# Editing a nanobody against an XRE family transcriptional regulator

The nanobody covers a mostly helical patch on an XRE family transcriptional regulator from Eubacteriales, where aromatic and aliphatic side chains lie among charged and polar ones.

Target sequence: MIGKTTTQLLKELENFNTFEEYENANRDSMISKNLSEYLTDLLNERNLTKAEVIRKAELSDGYAYQIFSGLKTAPKRDKLICLSIGMGLSVNETNSVLKIAGLSPLYPKIKRDSIIIINMNNNKSVVEINEALYNEGEDTLN

Starting nanobody: QVQLQESGGGLVQAGGSLRLSCAASGSISRIEAAGWYRQAPGKQREFVAISADTGTDYAGSVKGRFTISRDNAKNTVYLQMNSLEPEDTAVYYCNVWIGRDDYWGQGTQVTVSA

Backbone model:
């Protein structure tokens, strides 16, 4: 199910005087899930186990389960990128996870992010992406 | 449908030991992960230990002193707490993952006196 794009909503916001008016017109486009709910729904939609995802993400069980339970209220950006790679998410889906967490999306004009994007588009693992980052002199995902 | 019953908390002198238990009952298909968290007054709930299908993990502050274990036949998770310090004083909560959902216990108070 495809809702309105961010660009469409920004244009509509030029025509609303109050949040209430905007919300009533766009309720289905508003984000109502917190990060843990959103991630859990992704696991279920994709028929993924937490065990499989955590292993591929290279995350510790303690950190990963804190994210899934909602107790890690401010997860590190790199940890969410790793988790997204472990789930097999596209760059666009990863950016949705980052936005829900209040974190900057992967942006192609930033060198480090462009390396991550390229390798994600080529279905590379966290280990392989970290090799690419290291080889380009960038901090690895950690 | 799932109920968690925590037990084993109490007052203990520094250097002492306690063993917490968390028994799950009700509609239990399979526990994929179970863990312990704690919350001291004025602080956020923090991770203590987890036993998951992928392995076992501990917070750095309790590593070497606390041991998590499970009895899958009884659907019970344990936390053996040795060499307790006053800083371990908190309400301890178990968290159990069954299928898509997690469940939380009501908490058990652990108080470590100097």
């Amino acid at each position: 199910m495809i809702g309105k794009t961010t660009t469409q909503l920004l244009k509509e916001l030029e025509n609303f005087n109050t949040f209430e008016e905007y919300e009533n017109a766009n309720r289905d486009s508003m984000i109502s899930k917190n990060l843990s709910e959103y991630l859990t729904d992704l696991l279920n939609e994709r028929n993924l186990t937490k065990a499989e995802v955590i292993r591929k993400a290279e995350l510790s069980d303690g950190y990963a389960y804190q994210i899934f339970s909602g107790l890690k209220t401010a997860p590190k950006r790199d940890k969410l990128i790793c988790l997204s790679i472990g789930m097999g998410l596209s760059v666009n889906e990863t950016n949705s996870v980052l936005k829900i967490a209040g974190l900057s999306p992967l942006y192609p004009k930033i060198k480090r992010d462009s390396i991550i994007i390229i390798n994600m588009n080529n279905n590379k693992s966290v280990v392989e992406i970290n090799e690419a980052l290291y080889n380009e002199g960038e901090d690895t995902l950690n | 449908q799932v109920q968690l019953q925590e037990s084993g908390g109490g007052l203990v002198q520094a250097g002492g030991s306690l063993r917490l238990s968390c028994a799950a009952s009700g509609s239990i298909s399979r526990i994929e992960a179970a863990g312990w968290y704690r919350q001291a007054p004025g602080k956020q709930r923090e991770f203590v230990a987890i036993s998951a299908d992928t392995g076992t993990d501990y917070a750095g502050s309790v590593k070497g002193r606390f041991t998590i274990s499970r009895d899958n036949a009884k659907n019970t998770v344990y936390l053996q707490m040795n060499s307790l310090e006053p800083e371990d004083t908190a309400v301890y909560y178990c968290n159990v993952w069954i299928g898509r959902d997690d469940y939380w216990g009501q908490g058990t108070q652990v108080t470590v006196s100097a």

All complexes here are computer models, and the binding outcomes drawn from them are predictions, not measurements. Residues are numbered sequentially along each chain, without an antibody scheme.

At the start, binder A33, I50, A52 and W97 surround target Y65. Binder T54, G55 and D57 in CDR2 form hydrogen bonds with the target stretch from S60 to G62, and binder E32 makes a salt bridge with target K50. From the framework, F47 rests on target G62 and Q66, while Y37, R45 and W104 meet target L71.

Each step edits the baseline, meaning the best design so far. All edits are to the binder.

## 1. Is A33M with D57Y worth synthesizing for tighter binding?

No, the pair is predicted to bind far worse, so the starting design stays. In the baseline, A33 in CDR1 sits against target Y65, and D57 in CDR2 hydrogen-bonds to target S60 and the backbone of G62.

The variant cannot be placed reliably on the target. Methionine may crowd the tyrosine, and an aromatic ring may be unable to replace aspartate's short polar links, but the two effects cannot be separated.

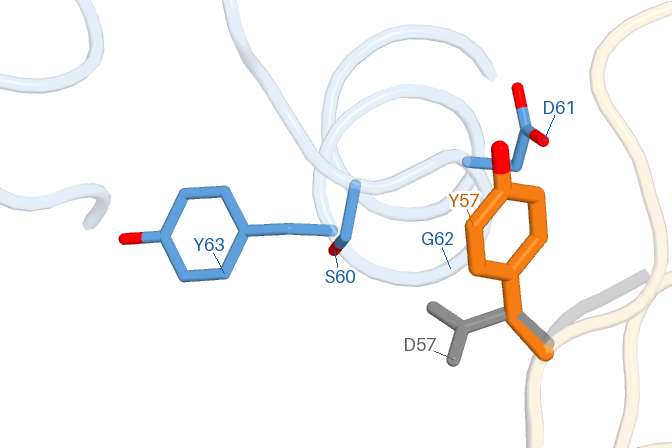
D57Y is laid onto the earlier pose near target S60 and G62, with the old side chain gray, the new one orange and target residues blue. The close-ups each come from a single predicted structure, whose polar contacts are dashed; a bond that most other predictions lack is treated as absent in the text.

## 2. Is A33V with T56H a favourable change?

No, the prediction is strongly unfavourable, and neither edit is kept. Binder A33 lies against target Y65, whereas T56 in CDR2 only grazes target D61.

No dependable binding arrangement emerges afterwards. Branched valine could be too wide for the space alanine fills, although the larger histidine may also contribute.

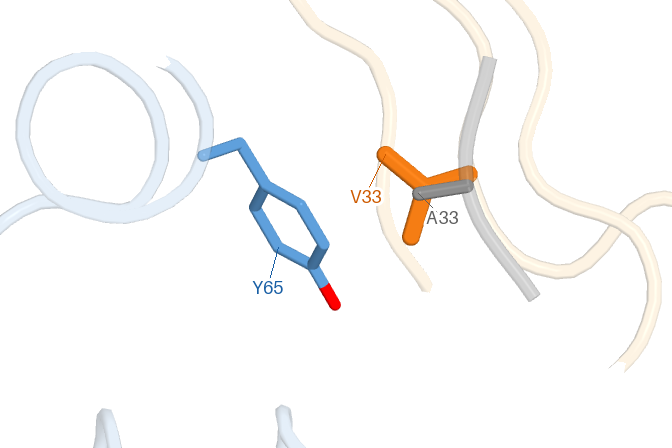
A33V is shown beside target Y65.

## 3. Where does D102Q stand relative to the baseline?

It is ahead in predicted binding and becomes the new baseline. D102 in CDR3 hardly reaches target S69. Glutamine rests against that serine and hydrogen-bonds to its backbone.

Glutamine is one carbon longer and its amide can donate a hydrogen bond, which plausibly suits a backbone carbonyl that aspartate cannot satisfy. The gain comes even though binder W104 loses contact with target L71.

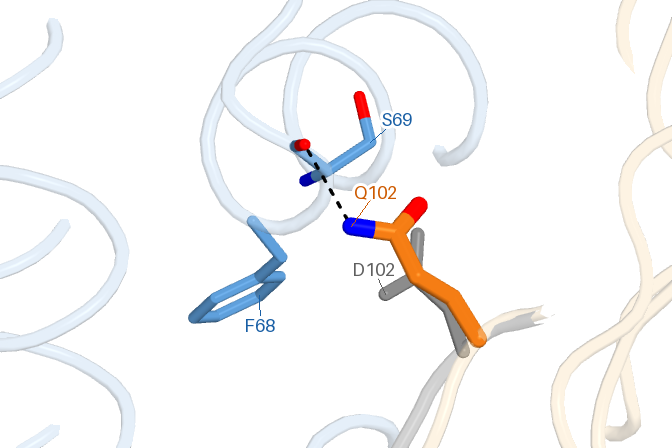
D102Q is shown with target F68 and S69.

## 4. Would T54I with W97V be worth making?

No, it is expected to bind far more weakly, and the D102Q baseline stands. T54 in CDR2 touches target A51 and hydrogen-bonds to target D61. W97 in CDR3 spreads across target K50, Y65, F68 and S69.

The variant has no trustworthy pose. Isoleucine lacks threonine's hydroxyl, and valine is much too small to span the surface an indole covers, so either edit could be responsible.

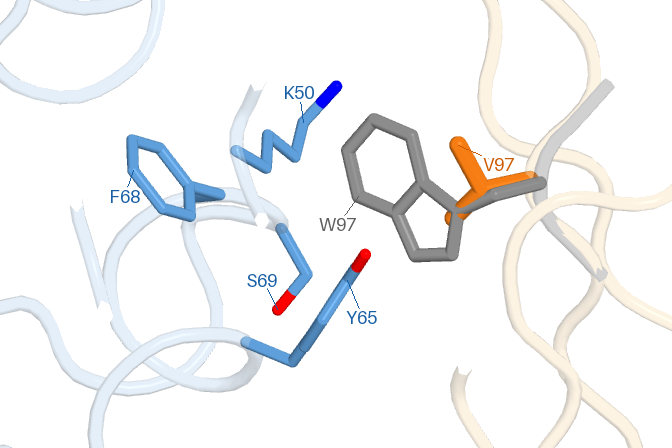
W97V is laid onto the earlier pose among target K50, Y65, F68 and S69.

## 5. Does D53S favour binding?

No, modelled binding is far worse, and the edit is dropped. D53 in CDR2 has no persistent contact with the target, and serine merely brushes target A51.

These contacts do not explain the loss. Aspartate might help hold the loop in shape, but that is conjecture.

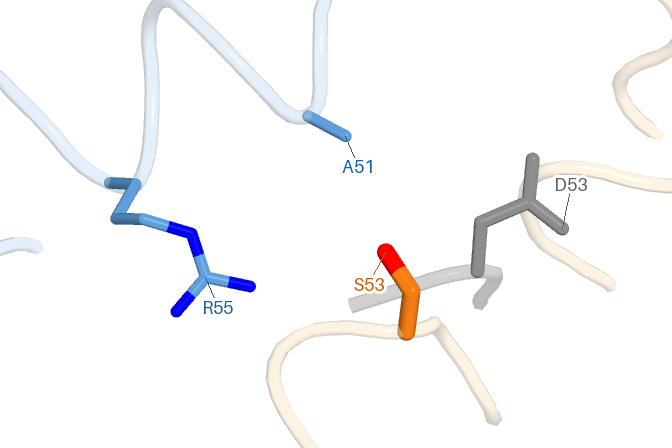
D53S is shown near target A51 and R55.

## 6. How does T56I with W97I compare with the baseline?

It falls far behind in the prediction and is set aside. Binder position 56 stays at the fringe of target D61 with either side chain. At position 97, isoleucine keeps the contact with target Y65 but gives up K50, F68 and S69.

That shrunken footprint is the likelier cause, suggesting that hydrophobicity cannot substitute for tryptophan's breadth. A contribution from T56I remains possible.

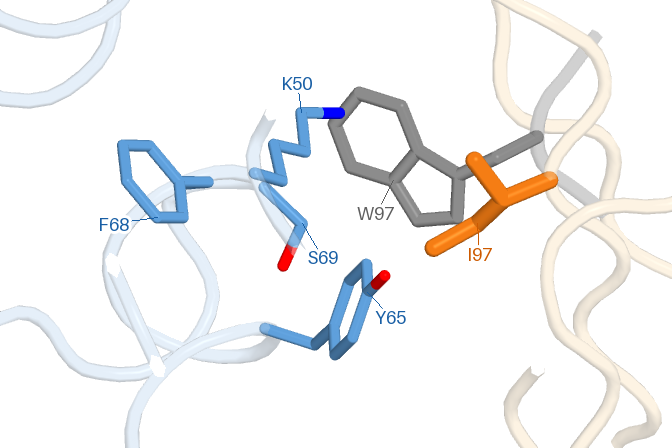
W97I is shown with target K50, Y65, F68 and S69.

## 7. Is A52Y worth synthesizing?

No, computed binding is far worse, so alanine stays. A52 in CDR2 lies against target Y65, and with tyrosine in its place the model finds no convincing complex.

A methyl group probably lets the loop approach the target's ring closely, whereas a second ring would need room that may not exist.

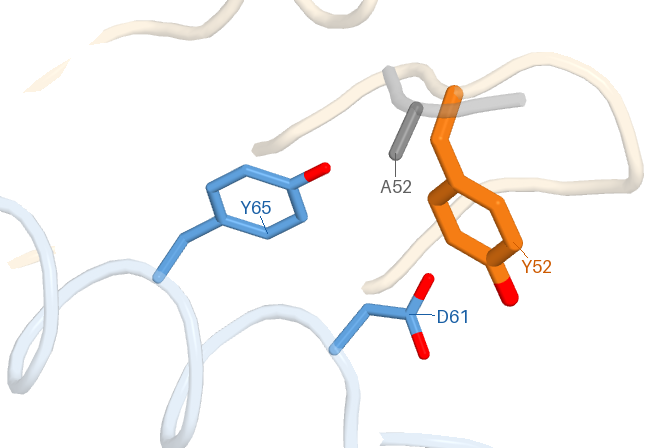
A52Y is shown beside target D61 and Y65.

## 8. Is R100K a favourable edit?

No, it is predicted to be highly unfavourable and is not kept. R100 in CDR3 leans on target N44, while the lysine variant yields no reliable pose.

Both side chains are positive, so keeping the charge is evidently not enough. Lysine lacks arginine's flat guanidinium group, but the contacts do not account for so large a drop.

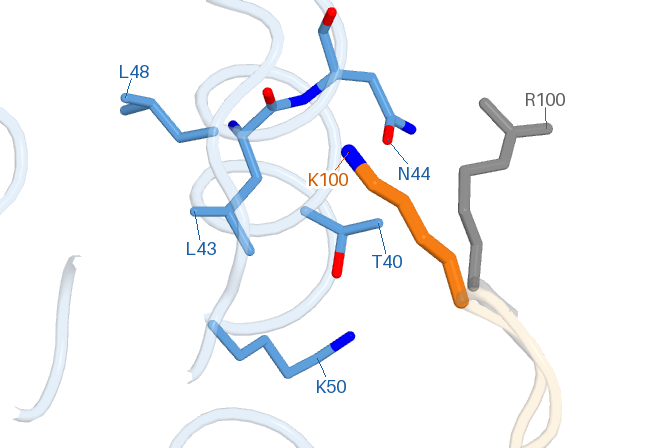
R100K is laid onto the earlier pose near target L43, N44 and K50.

## 9. Where does I50K with D57S stand?

It is far behind in modelled binding, and the baseline holds. I50 in CDR2 fits against target D61 and Y65, and binder D57 bonds to target S60 and the G62 backbone.

The variant's placement is uncertain. Lysine could in principle pair with target D61, but it may instead bury a charge where a nonpolar side chain fits. Serine may be too short to preserve aspartate's bonds. Neither edit is tested alone.

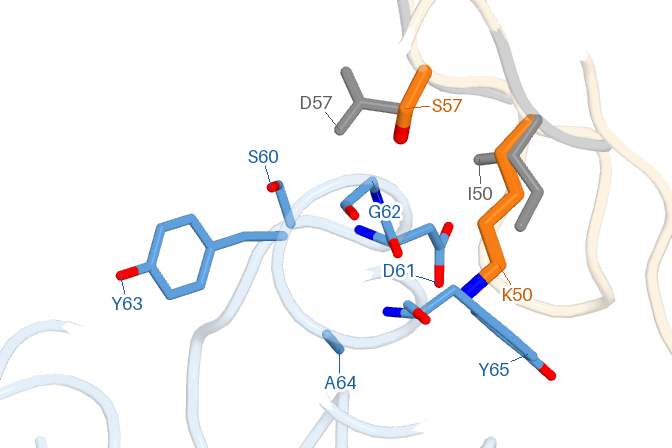
D57S and I50K are laid onto the earlier pose along target S60 to Y65.

## 10. Would D57N be worth making for tighter binding?

No, it is expected to bind worse, so aspartate remains. Asparagine touches target D61 and G62 and hydrogen-bonds to their backbones, but the bond to target S60 disappears. Binder A52 also shifts from target Y65 to D61, and binder W104 regains target L71.

Because the two side chains are nearly the same size, the result suggests that the carboxylate and its bond to S60 matter more than the replacement contacts.

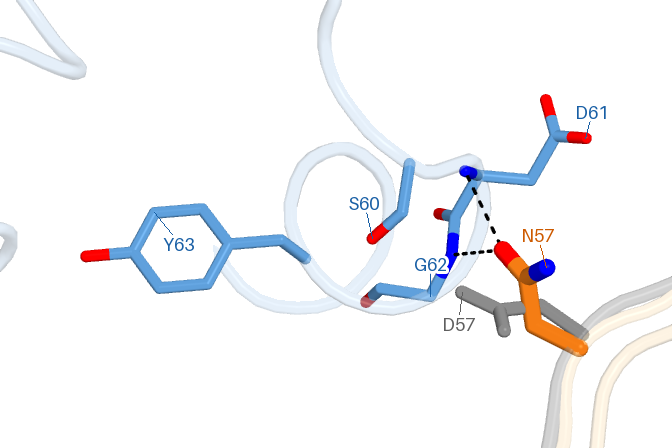
D57N is shown with target S60, D61 and G62.

## 11. Does W97Y with R100E favour binding?

No, the computed effect is unfavourable, and both edits are dropped. Tyrosine at 97 still covers target K50 and Y65 and hydrogen-bonds to the S69 backbone, but loses tryptophan's packing against F68 and S69. Glutamate at 100 contacts target N44, as arginine does.

Binder Q102 adds a bond to the backbone of target F68, and binder W104 returns to target L71. These gains apparently fail to offset the smaller ring, the reversed charge, or both.

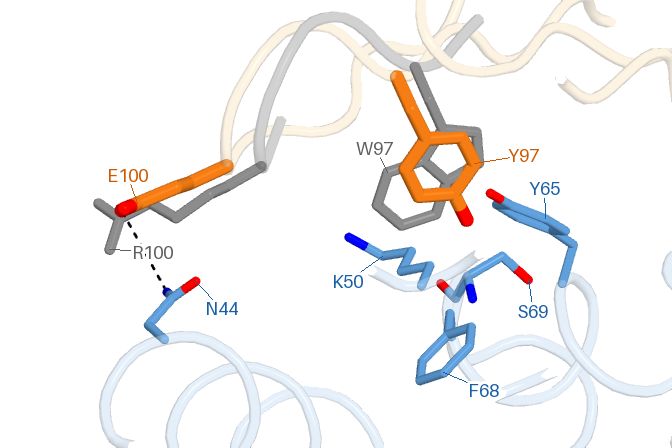
W97Y and R100E are shown with target N44, K50, Y65, F68 and S69.

## 12. How does G55F compare with the baseline?

It is predicted to trail by a wide margin, so glycine stays. G55 in CDR2 makes only glancing contact with target D61 in this baseline. Phenylalanine presses against D61, while neighbouring binder T54 loses both its hydrogen bond to that residue and its contact with target A51.

The ring may push the loop out of position, or the turn may need backbone angles that glycine adopts most easily.

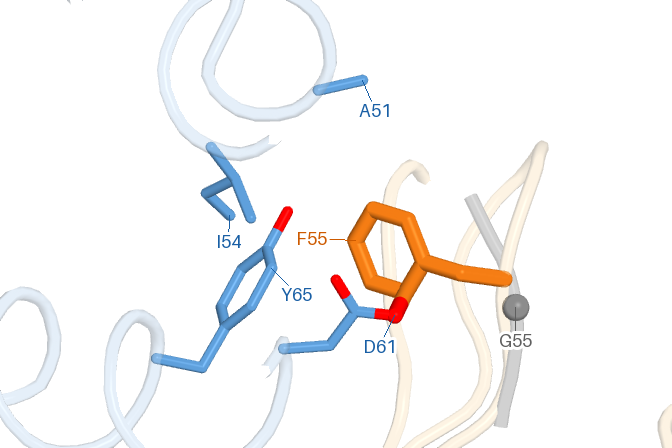
G55F is shown near target A51, D61 and Y65.

## 13. Is T54D with Q102N worth synthesizing?

No, predicted binding is worse, and the baseline is unchanged. Aspartate at binder 54 still touches target A51 but brings a negative charge close to target D61. Asparagine at 102, shorter than glutamine, loses the backbone bond to target S69 and scarcely reaches it.

Repulsion and lost reach are both plausible costs. A salt bridge gained between binder E32 and target K50 does not rescue the pair.

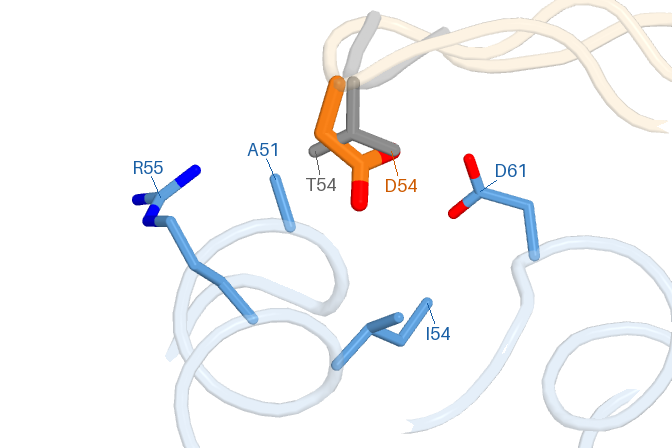
T54D is shown with target A51, R55 and D61.

## 14. Is T54N with R100G a favourable change?

Yes, the prediction is favourable, and both edits join D102Q in the baseline. Asparagine at binder 54 stays against target A51 and hydrogen-bonds to its backbone, in place of threonine's bond to target D61. Glycine at 100 gives up target N44 and only skims K50. Binder W104 again meets target L71.

A neutral amide may suit this spot because it bonds without repelling D61, and glycine may let CDR3 settle differently. Neither edit can be credited alone.

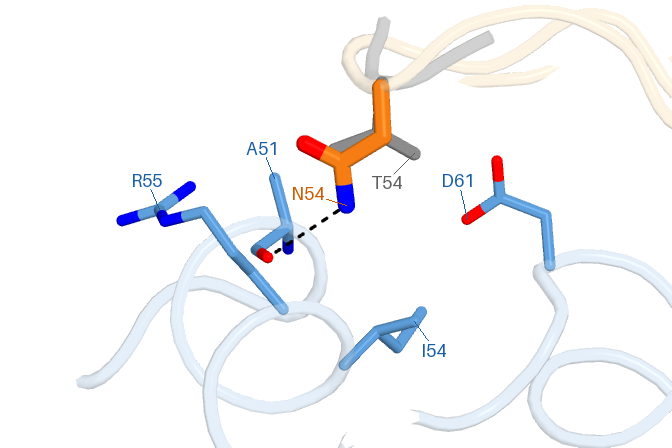
T54N is shown with target A51, R55 and D61.

## 15. Where does A33Y stand relative to the baseline?

It lands far behind in computed binding and is discarded. Binder A33 still rests on target Y65, and the tyrosine variant has no credible placement.

Crowding is a reasonable inference. It agrees with the methionine and valine variants, and here no second edit clouds the comparison.

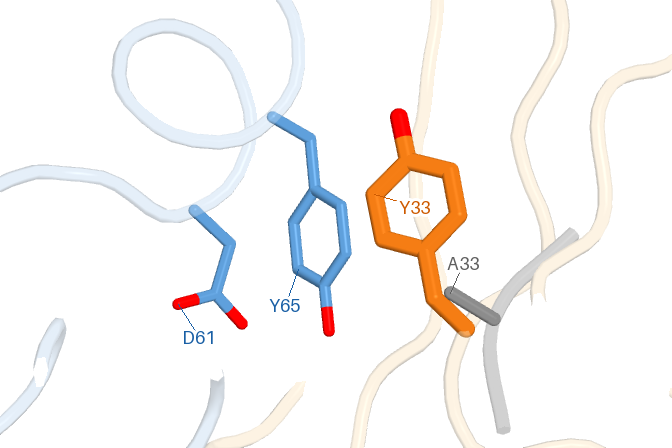
A33Y is shown near target D61 and Y65.

## 16. Would A33G be worth making?

No, it is expected to bind far worse, so alanine is retained. Glycine removes the methyl group that meets target Y65, and no well-defined complex results.

Crowding cannot explain this loss. Glycine may leave a gap or loosen the backbone. Together with the larger replacements, it suggests that the site fits alanine closely.

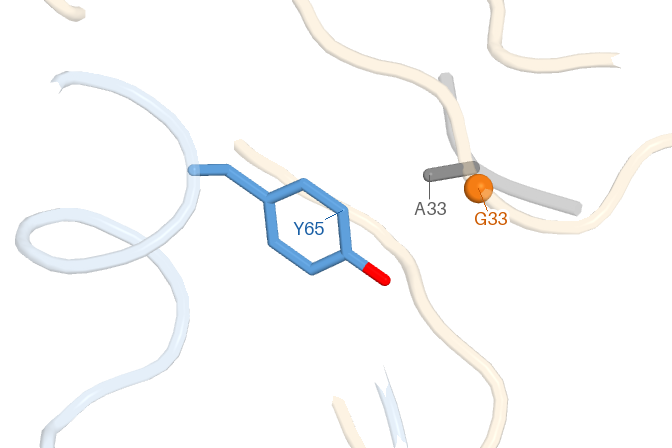
A33G is shown beside target Y65.

## The final design and what the target wants

The best design carries T54N, R100G and D102Q. It is predicted to bind far better than the start, and its interface is modelled with confidence.

Final sequence: QVQLQESGGGLVQAGGSLRLSCAASGSISRIEAAGWYRQAPGKQREFVAISADNGTDYAGSVKGRFTISRDNAKNTVYLQMNSLEPEDTAVYYCNVWIGGDQYWGQGTQVTVSA

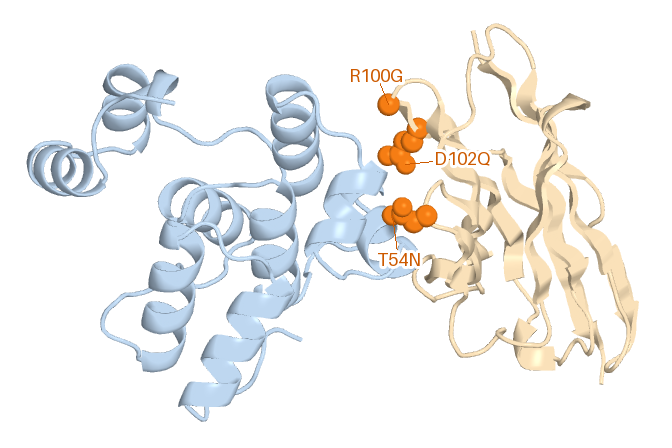
The final complex shows the target in pale blue and the binder in pale orange, with side chains that differ from the start as orange spheres.

The predictions favour a close nonpolar fit around target Y65, with alanine at binder 33, isoleucine at 50 and a broad tryptophan at 97 that also covers target K50, F68 and S69. Framework F47 meets target G62 and Q66, and binder Y37, R45 and W104 meet target L71, though no step edits these.

Around that core, they favour well-placed polar groups: aspartate at binder 57 for target S60 and G62, and glutamine at 102 for the backbone of target S69. Asparagine at 54, bonded to the backbone of target A51, is favoured in combination with glycine at 100.

They argue against bulk at binder 33, 52 or 55, glycine at 33, serine at 53 and lysine at 100. On the weaker evidence of paired edits, they also discourage a smaller side chain at 97, lysine at 50 and a negative charge at 54 beside target D61.